User: The target is a bacterial polymerase beta nucleotidyltransferase domain-containing protein.

Target sequence: MLKYGLPPDQIEKIQAIFAKYPQVKRVLLYGSRAKGDYRNGSDIDLTLLGESLDLAVQFDLENELDDLLLPYKIDLSIFQHIDNPSLLAHIQRVGLPFFVRSENVVQV

Starting nanobody, numbered sequentially: EVQLVESGGGLVQPGRSLTLSCAASGFTSGIDLMGWYRQAPGKQRELVAAINSGNLVYADSVKGRFTISRDNAKNSIYLQMNSLRPEDTALYYCAAFDTVTTPNYWGQGTQVTVSS

This is the structural model for those sequences.
């Protein structure tokens, strides 16, 4: 079963990379895959949220994502660095949780 | 629950100023983005101004005329609108984006009408 038009195993591979970086607290999906009007080859548009995110962390993530050799372009950005008003409005309108770090969950 | 309540809209003449206010309450987590959107009749809602984790963002059409600010003690944001034009006529919404729970939070809107 596909989510965002992606096989679950590919989603899990991408999420596993994010899990390796404690600076990444959340990742939002936007763009056509979040809206549901994607095509098979559509980009995967992701934006990172967290603390201590910088370009070095983004570069390392991009390299690991590229190494997955998935048949999609993964467009990665840091949410706090976005200053394009149309992009911010789009993310606020359609953004979906792609990754949420669960280390703050209280076990009972 | 999160509530956003706008105020300060009204009818004004071109060239005059208004200040919009948005009072926020009920936050359970950090808000990554707060801002002002507007929707004119028959048009899509557009971002006017926002505070994104301390960075100020403005639509090109309002740069130099509008200023967004935040008062953390009152959990409020403001939009100072100077040199108003008829094209600024719209329903103005306060919005907040909470990336932990994924729901967008919207106010009810406050009407700004710029007319002679």
């Amino acid at each position: 079963m596909l989510k965002y038009g992606l096989p679950p195993d590919q989603i899990e591979k991408i999420q596993a990379i994010f899990a390796k970086y404690p600076q990444v607290k959340r990742v939002l999906l936007y763009g056509s895959r979040a809206k549901g009007d994607y095509r098979n080859g559509s980009d995967i548009d992701l934006t990172l949220l967290g603390e201590s995110l910088d370009l070095a962390v983004q570069f390392d993530l991009e390299n690991e994502l590229d190494d997955l050799l998935l048949p999609y372009k993964i467009d990665l950005s840091i949410f706090q660095h976005i200053d394009n008003p149309s992009l911010l409005a789009h993310i606020q309108r359609v953004g979906l949780p792609f990754f949420v770090r669960s280390e703050n969950v209280v076990q009972v | 629950e999160v509530q956003l309540v706008e105020s300060g809209g009204g009818l004004v003449q071109p060239g005059r100023s208004l200040t919009l206010s948005c009072a926020a309450s009920g936050f359970t987590s950090g808000i990554d983005l707060m801002g002002w959107y507007r929707q004119a009749p028959g048009k899509q809602r557009e971002l006017v101004a926002a505070i994104n984790s301390g960075n100020l963002v403005y639509a090109d059409s309002v740069k130099g005329r509008f200023t967004i600010s935040r008062d953390n003690a009152k959990n409020s944001i403001y939009l100072q609108m100077n040199s108003l034009r008829p094209e600024d006529t719209a329903l103005y919404y306060c919005a907040a984006f909470d990336t932990v729970t994924t729901p967008n939070y919207w106010g009810q809107g406050t009407q700004v009408t710029v007319s002679s």

Reply: All structures and binding effects here are computed, not measured.

User: In which direction does V57I push binding?

Reply: Downward, by prediction. Val57, in the binder's CDR2, rests against the target's Asp83, Pro85 and Leu88. With isoleucine, the complex cannot be placed reliably. The change adds only one carbon, which suggests that this spot has little room to spare. The starting sequence remains the working design.

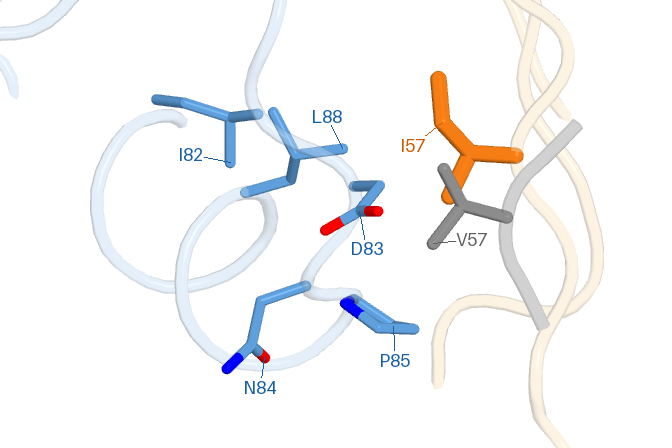
V57I beside target Asp83, Pro85 and Leu88, with the old side chain gray, the new one orange and target residues blue. The close-ups each come from a single predicted structure, whose polar contacts are dashed; the text goes by what most predictions agree on, which may be fewer bonds.

User: Is the T102S variant worse at binding than the working design?

Reply: No, they are predicted to be comparable, so Thr102 stays. This CDR3 threonine leans on target Pro97, whereas serine hydrogen-bonds to the backbone of target Gly95. Losing the methyl group seems to trade a little packing for a polar contact of similar worth.

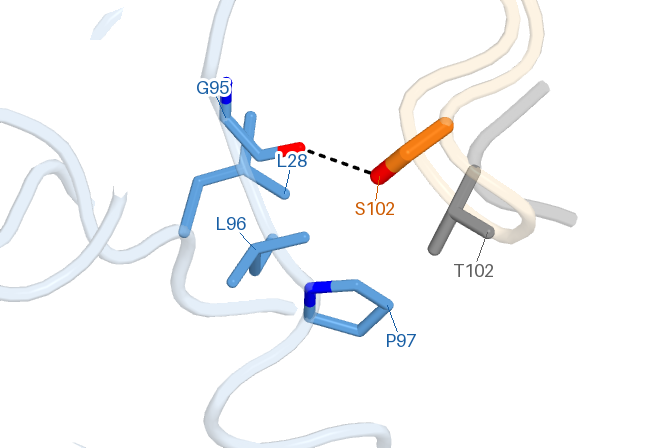
T102S near target Gly95, Leu96 and Pro97.

User: Would V57Y help or hurt the interaction with the target?

Reply: It is expected to hurt, and Val57 is kept. Valine's fit against target Asp83, Pro85 and Leu88 gives way to an uncertain binding arrangement. Isoleucine and tyrosine differ in chemistry but are both larger than valine, so crowding is a plausible common cause.

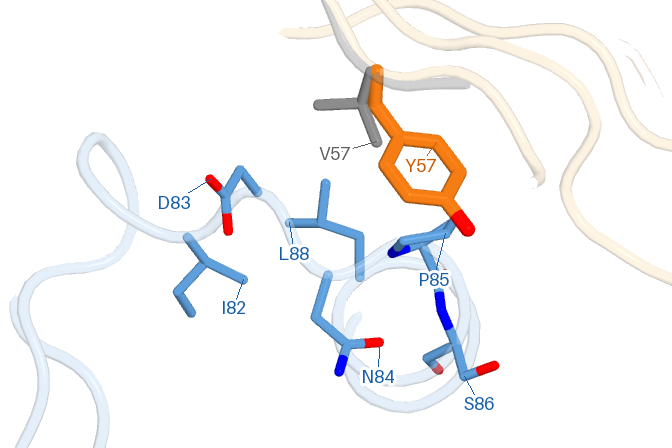
V57Y laid onto the earlier design's pose, near target Asp83, Pro85 and Leu88.

User: Which way does T99I move binding?

Reply: Nowhere; predicted binding stays about level. Either side chain at this CDR3 position lies against target Leu28 and Leu49, while binder Phe97 loses touch with target Phe79 in the variant. The more hydrophobic residue finds no new partner, and the working design keeps Thr99.

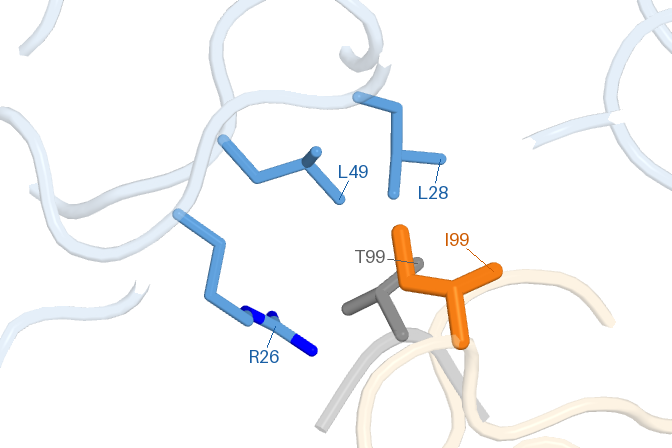
T99I with target Arg26, Leu28 and Leu49.

User: Does D32F/S53I bind less well than the working design?

Reply: Yes, it is modelled as worse, and neither change is kept. Asp32 in CDR1 contacts target Leu49 and Phe79, and Ser53 in CDR2 contacts target Gln80. With both made bulkier and hydrophobic, no dependable pose emerges. This area may not tolerate the extra bulk or lost polarity, but the effects of the two changes cannot be separated.

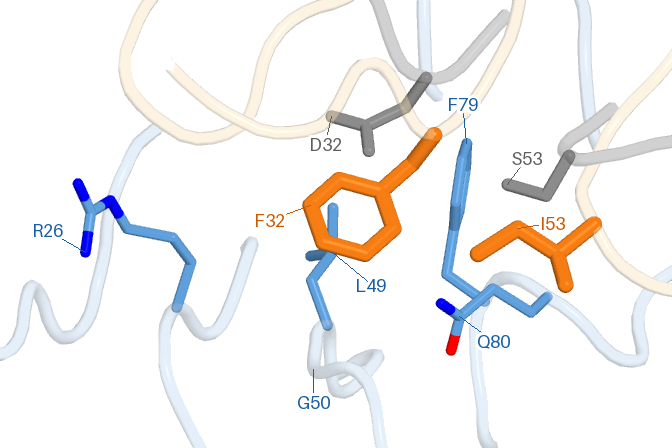
D32F/S53I with target Arg26, Leu49, Phe79 and Gln80.

User: Does N104L help or hurt?

Reply: It hurts predicted binding and is dropped. Asn104 in CDR3 sits against Gln92, on a target helix, and hydrogen-bonds to its backbone. The leucine variant's placement is too uncertain for its contacts to be read. Leucine is similar in size but nonpolar, so the site probably prefers a polar side chain.

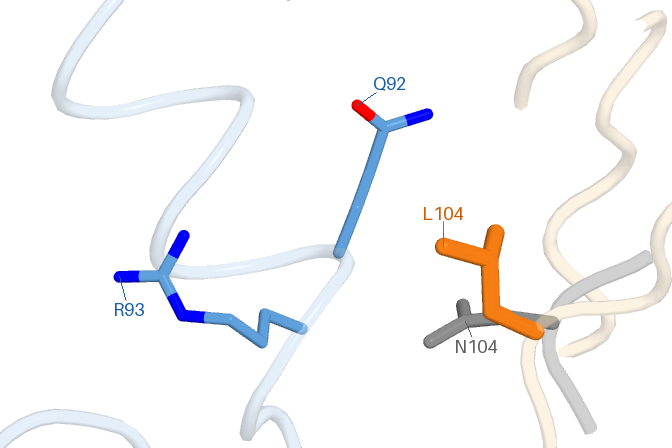
N104L beside target Gln92 and Arg93.

User: In which direction does Y58R/A59G push binding?

Reply: Downward in the prediction, so both are set aside. Tyr58 and Ala59 in CDR2 only graze target Pro85, and the variant has no trustworthy pose. Replacing an aromatic ring and adding a flexible glycine might unsettle the segment carrying binder Val57, though neither change is tested alone.

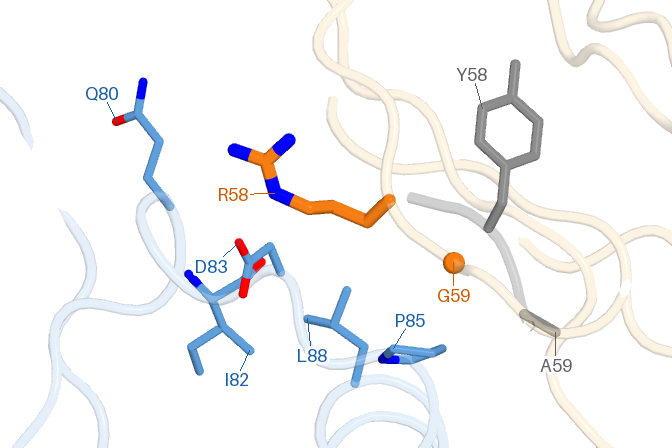
Y58R/A59G laid onto the earlier design's pose, near target Asp83, Pro85 and Leu88.

User: Is G30S/S53N a worse binder than the working design?

Reply: No, it is predicted to be better, and both changes enter the working design. Position 30 in CDR1 makes no lasting target contact as glycine or serine, and Asn53 in CDR2 meets target Gln80 as Ser53 does. Serine might steady CDR1, or asparagine's amide might suit the polar glutamine, but the contacts do not show which change matters.

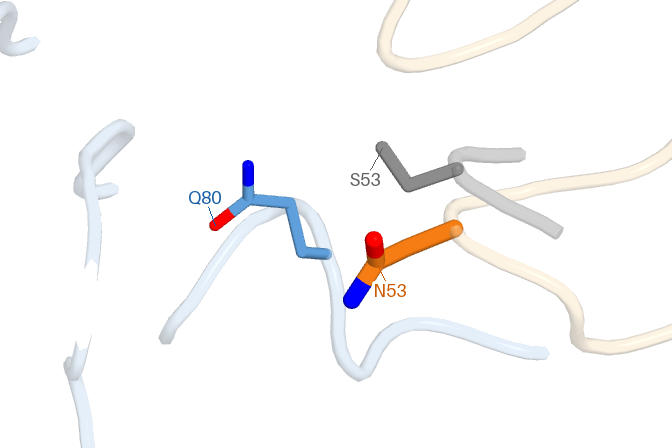
S53N beside target Gln80.

User: Would D98G help or hurt the interaction?

Reply: It is expected to hurt badly, so Asp98 stays. This CDR3 aspartate only brushes target Leu49, yet with glycine the complex has no well-defined arrangement. So slight a contact hardly explains the loss. Glycine may instead loosen the loop between binder Phe97 and Thr99, which both engage the target.

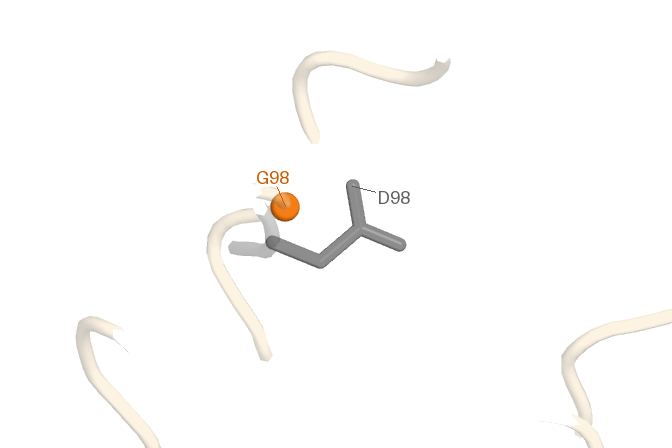
D98G, with no target residue close enough to be drawn.

User: Which way does N104S move binding?

Reply: Upward, as computed, and Ser104 joins the working design. Like asparagine, serine lies against target Gln92 and hydrogen-bonds to its backbone. Compared with the previous working design, binder Leu33 gains contact with target Leu88, and binder Thr99 with target Phe79. A smaller polar residue may let the surrounding surfaces settle closer.

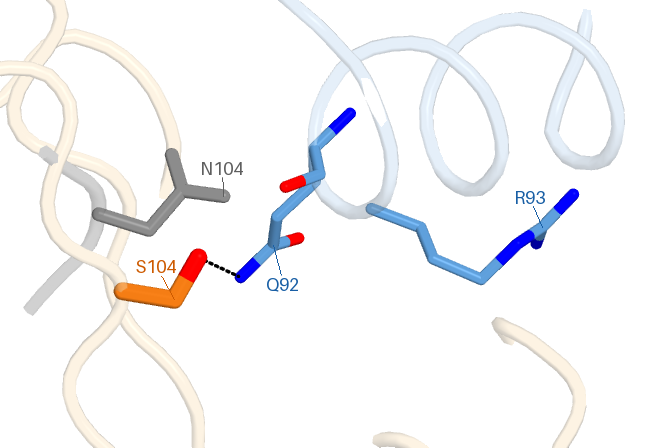
N104S beside target Gln92 and Arg93.

User: Is the P103E variant worse at binding than the working design?

Reply: No, it is predicted to be far better, and Glu103 is carried forward. Neither proline nor glutamate at this CDR3 position touches the target consistently, so direct contacts do not explain the gain. Removing proline's backbone constraint might help neighbouring residues seat themselves, or the negative charge might act at a distance.

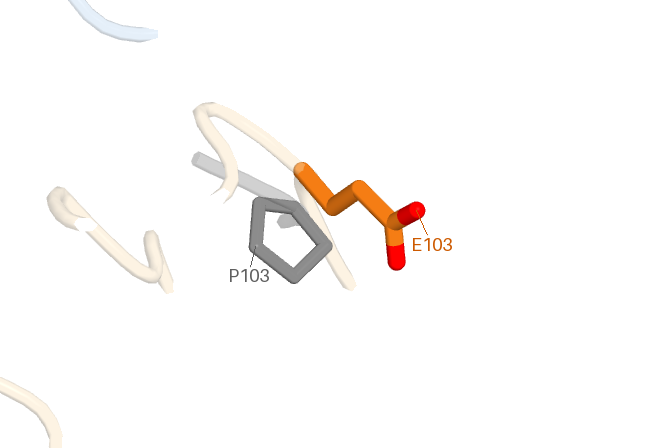
P103E, with no target residue near enough to be shown.

User: Would going back with S104N help or hurt?

Reply: It hurts modelled binding, so Ser104 stays. In this background both residues rest on target Gln92 and hydrogen-bond to its backbone and side chain, leaving the difference unexplained by contacts. The round does show that the preference for serine holds with either proline or glutamate at binder position 103.

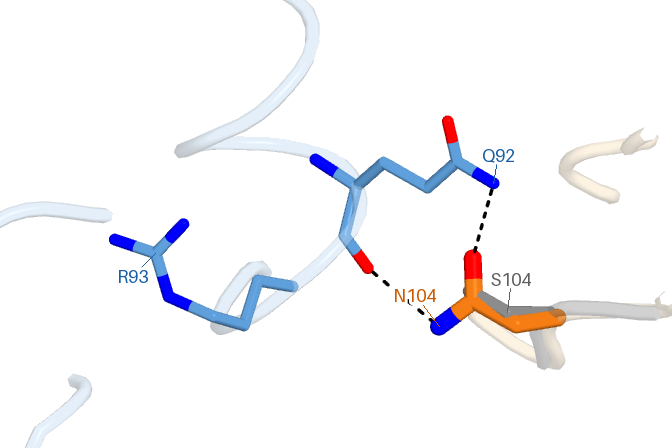
S104N beside target Gln92 and Arg93.

User: In which direction does L33W/A96H push binding?

Reply: Sharply downward, by prediction, and neither is kept. Leu33 in CDR1 nestles against target Phe79 and Leu88. Tryptophan keeps those partners, reaches target Gln80 and hydrogen-bonds to the Phe79 backbone. In CDR3, Ala96 skims target Gln92, while histidine finds no steady partner.

Elsewhere, binder Ile31 gains contact with target Gln80, and binder Leu47 with target Leu88. Binder Asn52 shifts a hydrogen bond from the backbone of target Phe79 to that of Gln80. The working design's salt bridge from Asp32 to target Arg26 disappears, as does the packing of binder Tyr37 against target Gln92. The larger residues seem to create contacts at the expense of more useful ones, though neither can be blamed alone.

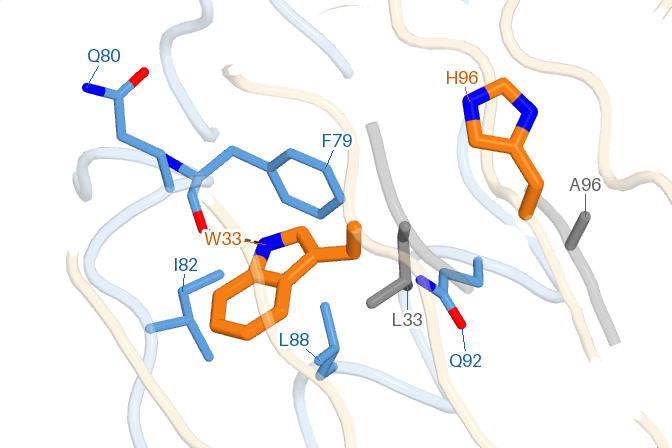
L33W/A96H with target Phe79, Gln80, Leu88 and Gln92.

User: Does V100L bind less well than the working design?

Reply: No, their computed binding is similar. Valine and leucine at this CDR3 position both lie against target Arg26. The longer side chain appears to be tolerated without adding anything, so the binder keeps Val100.

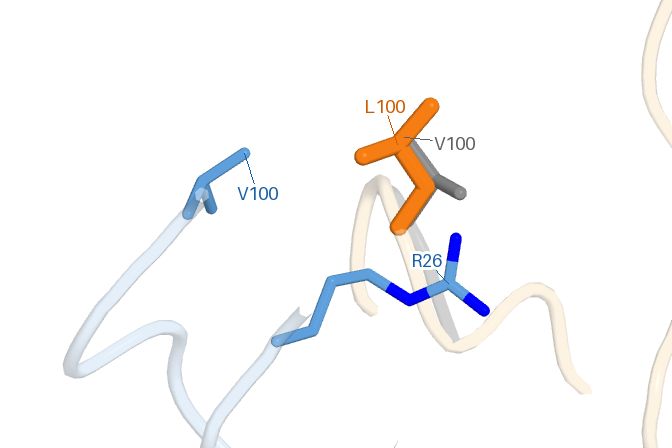
The binder's V100L with target Arg26 and the target's own Val100.

User: Would F97W help or hurt the interaction?

Reply: It is predicted to hurt, and Phe97 stays. In the working design, this CDR3 ring sits against target Leu28, Ile91 and Gln92. Tryptophan keeps these and adds target Phe79. However, binder Thr102 loses contact with target Gly95, and binder Ser104 loses its packing against target Gln92 and its hydrogen bond to that residue's backbone. The bigger ring may displace the later part of the loop.

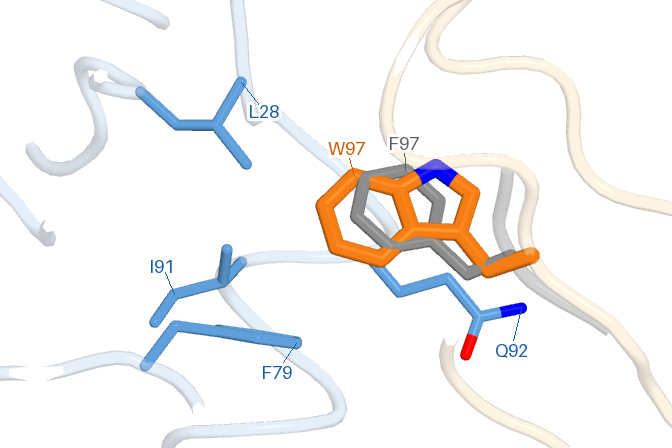
F97W among target Leu28, Phe79, Ile91 and Gln92.

User: Which way does F97P move binding?

Reply: Far downward in the prediction, so Phe97 is retained. Its packing against target Leu28, Ile91 and Gln92 gives way to a complex with no reliable geometry. Proline probably leaves this largely hydrophobic patch unfilled and may distort the backbone. Together with the tryptophan round, this suggests that the site needs a close match in size and shape.

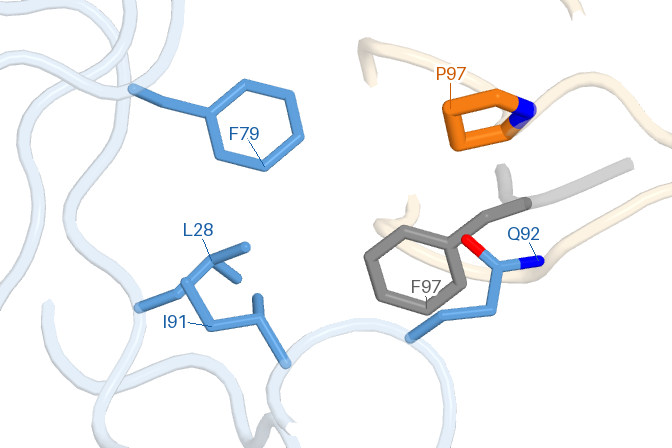
F97P among target Leu28, Phe79, Ile91 and Gln92.

User: Which design is best overall?

Reply: The one carrying G30S/S53N/P103E/N104S. It is predicted to bind far better than the starting nanobody, and its interface is modelled with confidence.

Final sequence: EVQLVESGGGLVQPGRSLTLSCAASGFTSSIDLMGWYRQAPGKQRELVAAINNGNLVYADSVKGRFTISRDNAKNSIYLQMNSLRPEDTALYYCAAFDTVTTESYWGQGTQVTVSS

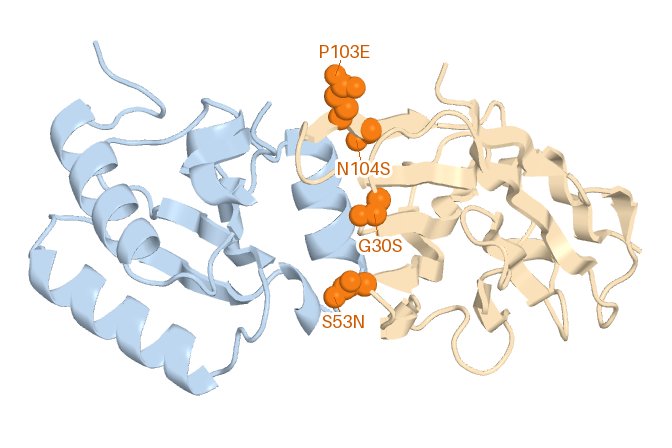
The whole final complex, with the target pale blue, the binder pale orange and side chains that differ from the start as orange spheres.

User: What does this target want from a binder?

Reply: The predictions favor closely fitted hydrophobic side chains at the centre: binder Phe97 against target Leu28, Ile91 and Gln92, binder Val57 against target Asp83, Pro85 and Leu88, and binder Leu33 against target Phe79 and Leu88. Framework Tyr37 and Leu47, never varied, add contacts along the target helix from Pro85 to Gln92.

Around that centre, they favor polar partners, notably a small serine at binder position 104 for target Gln92. In the final model, binder Asp32 forms a salt bridge and Thr99 a hydrogen bond with target Arg26, while binder Asn52 and Asn55 hydrogen-bond to the target backbone at Phe79, Gln80 and Ile82. Binder residues with little direct contact also matter: Glu103 is strongly preferred to proline, and Asp98 to glycine. Ser30 and Asn53 are supported only as a pair, and the modest changes tried at 99, 100 and 102 make little difference.

The predictions argue against enlarging binder Val57, replacing Phe97 with tryptophan or proline, and putting leucine at 104 or glycine at 98. They also disfavor D32F/S53I, Y58R/A59G and L33W/A96H as pairs. Above all, they discourage extra bulk that gains local contacts while disturbing others across the interface.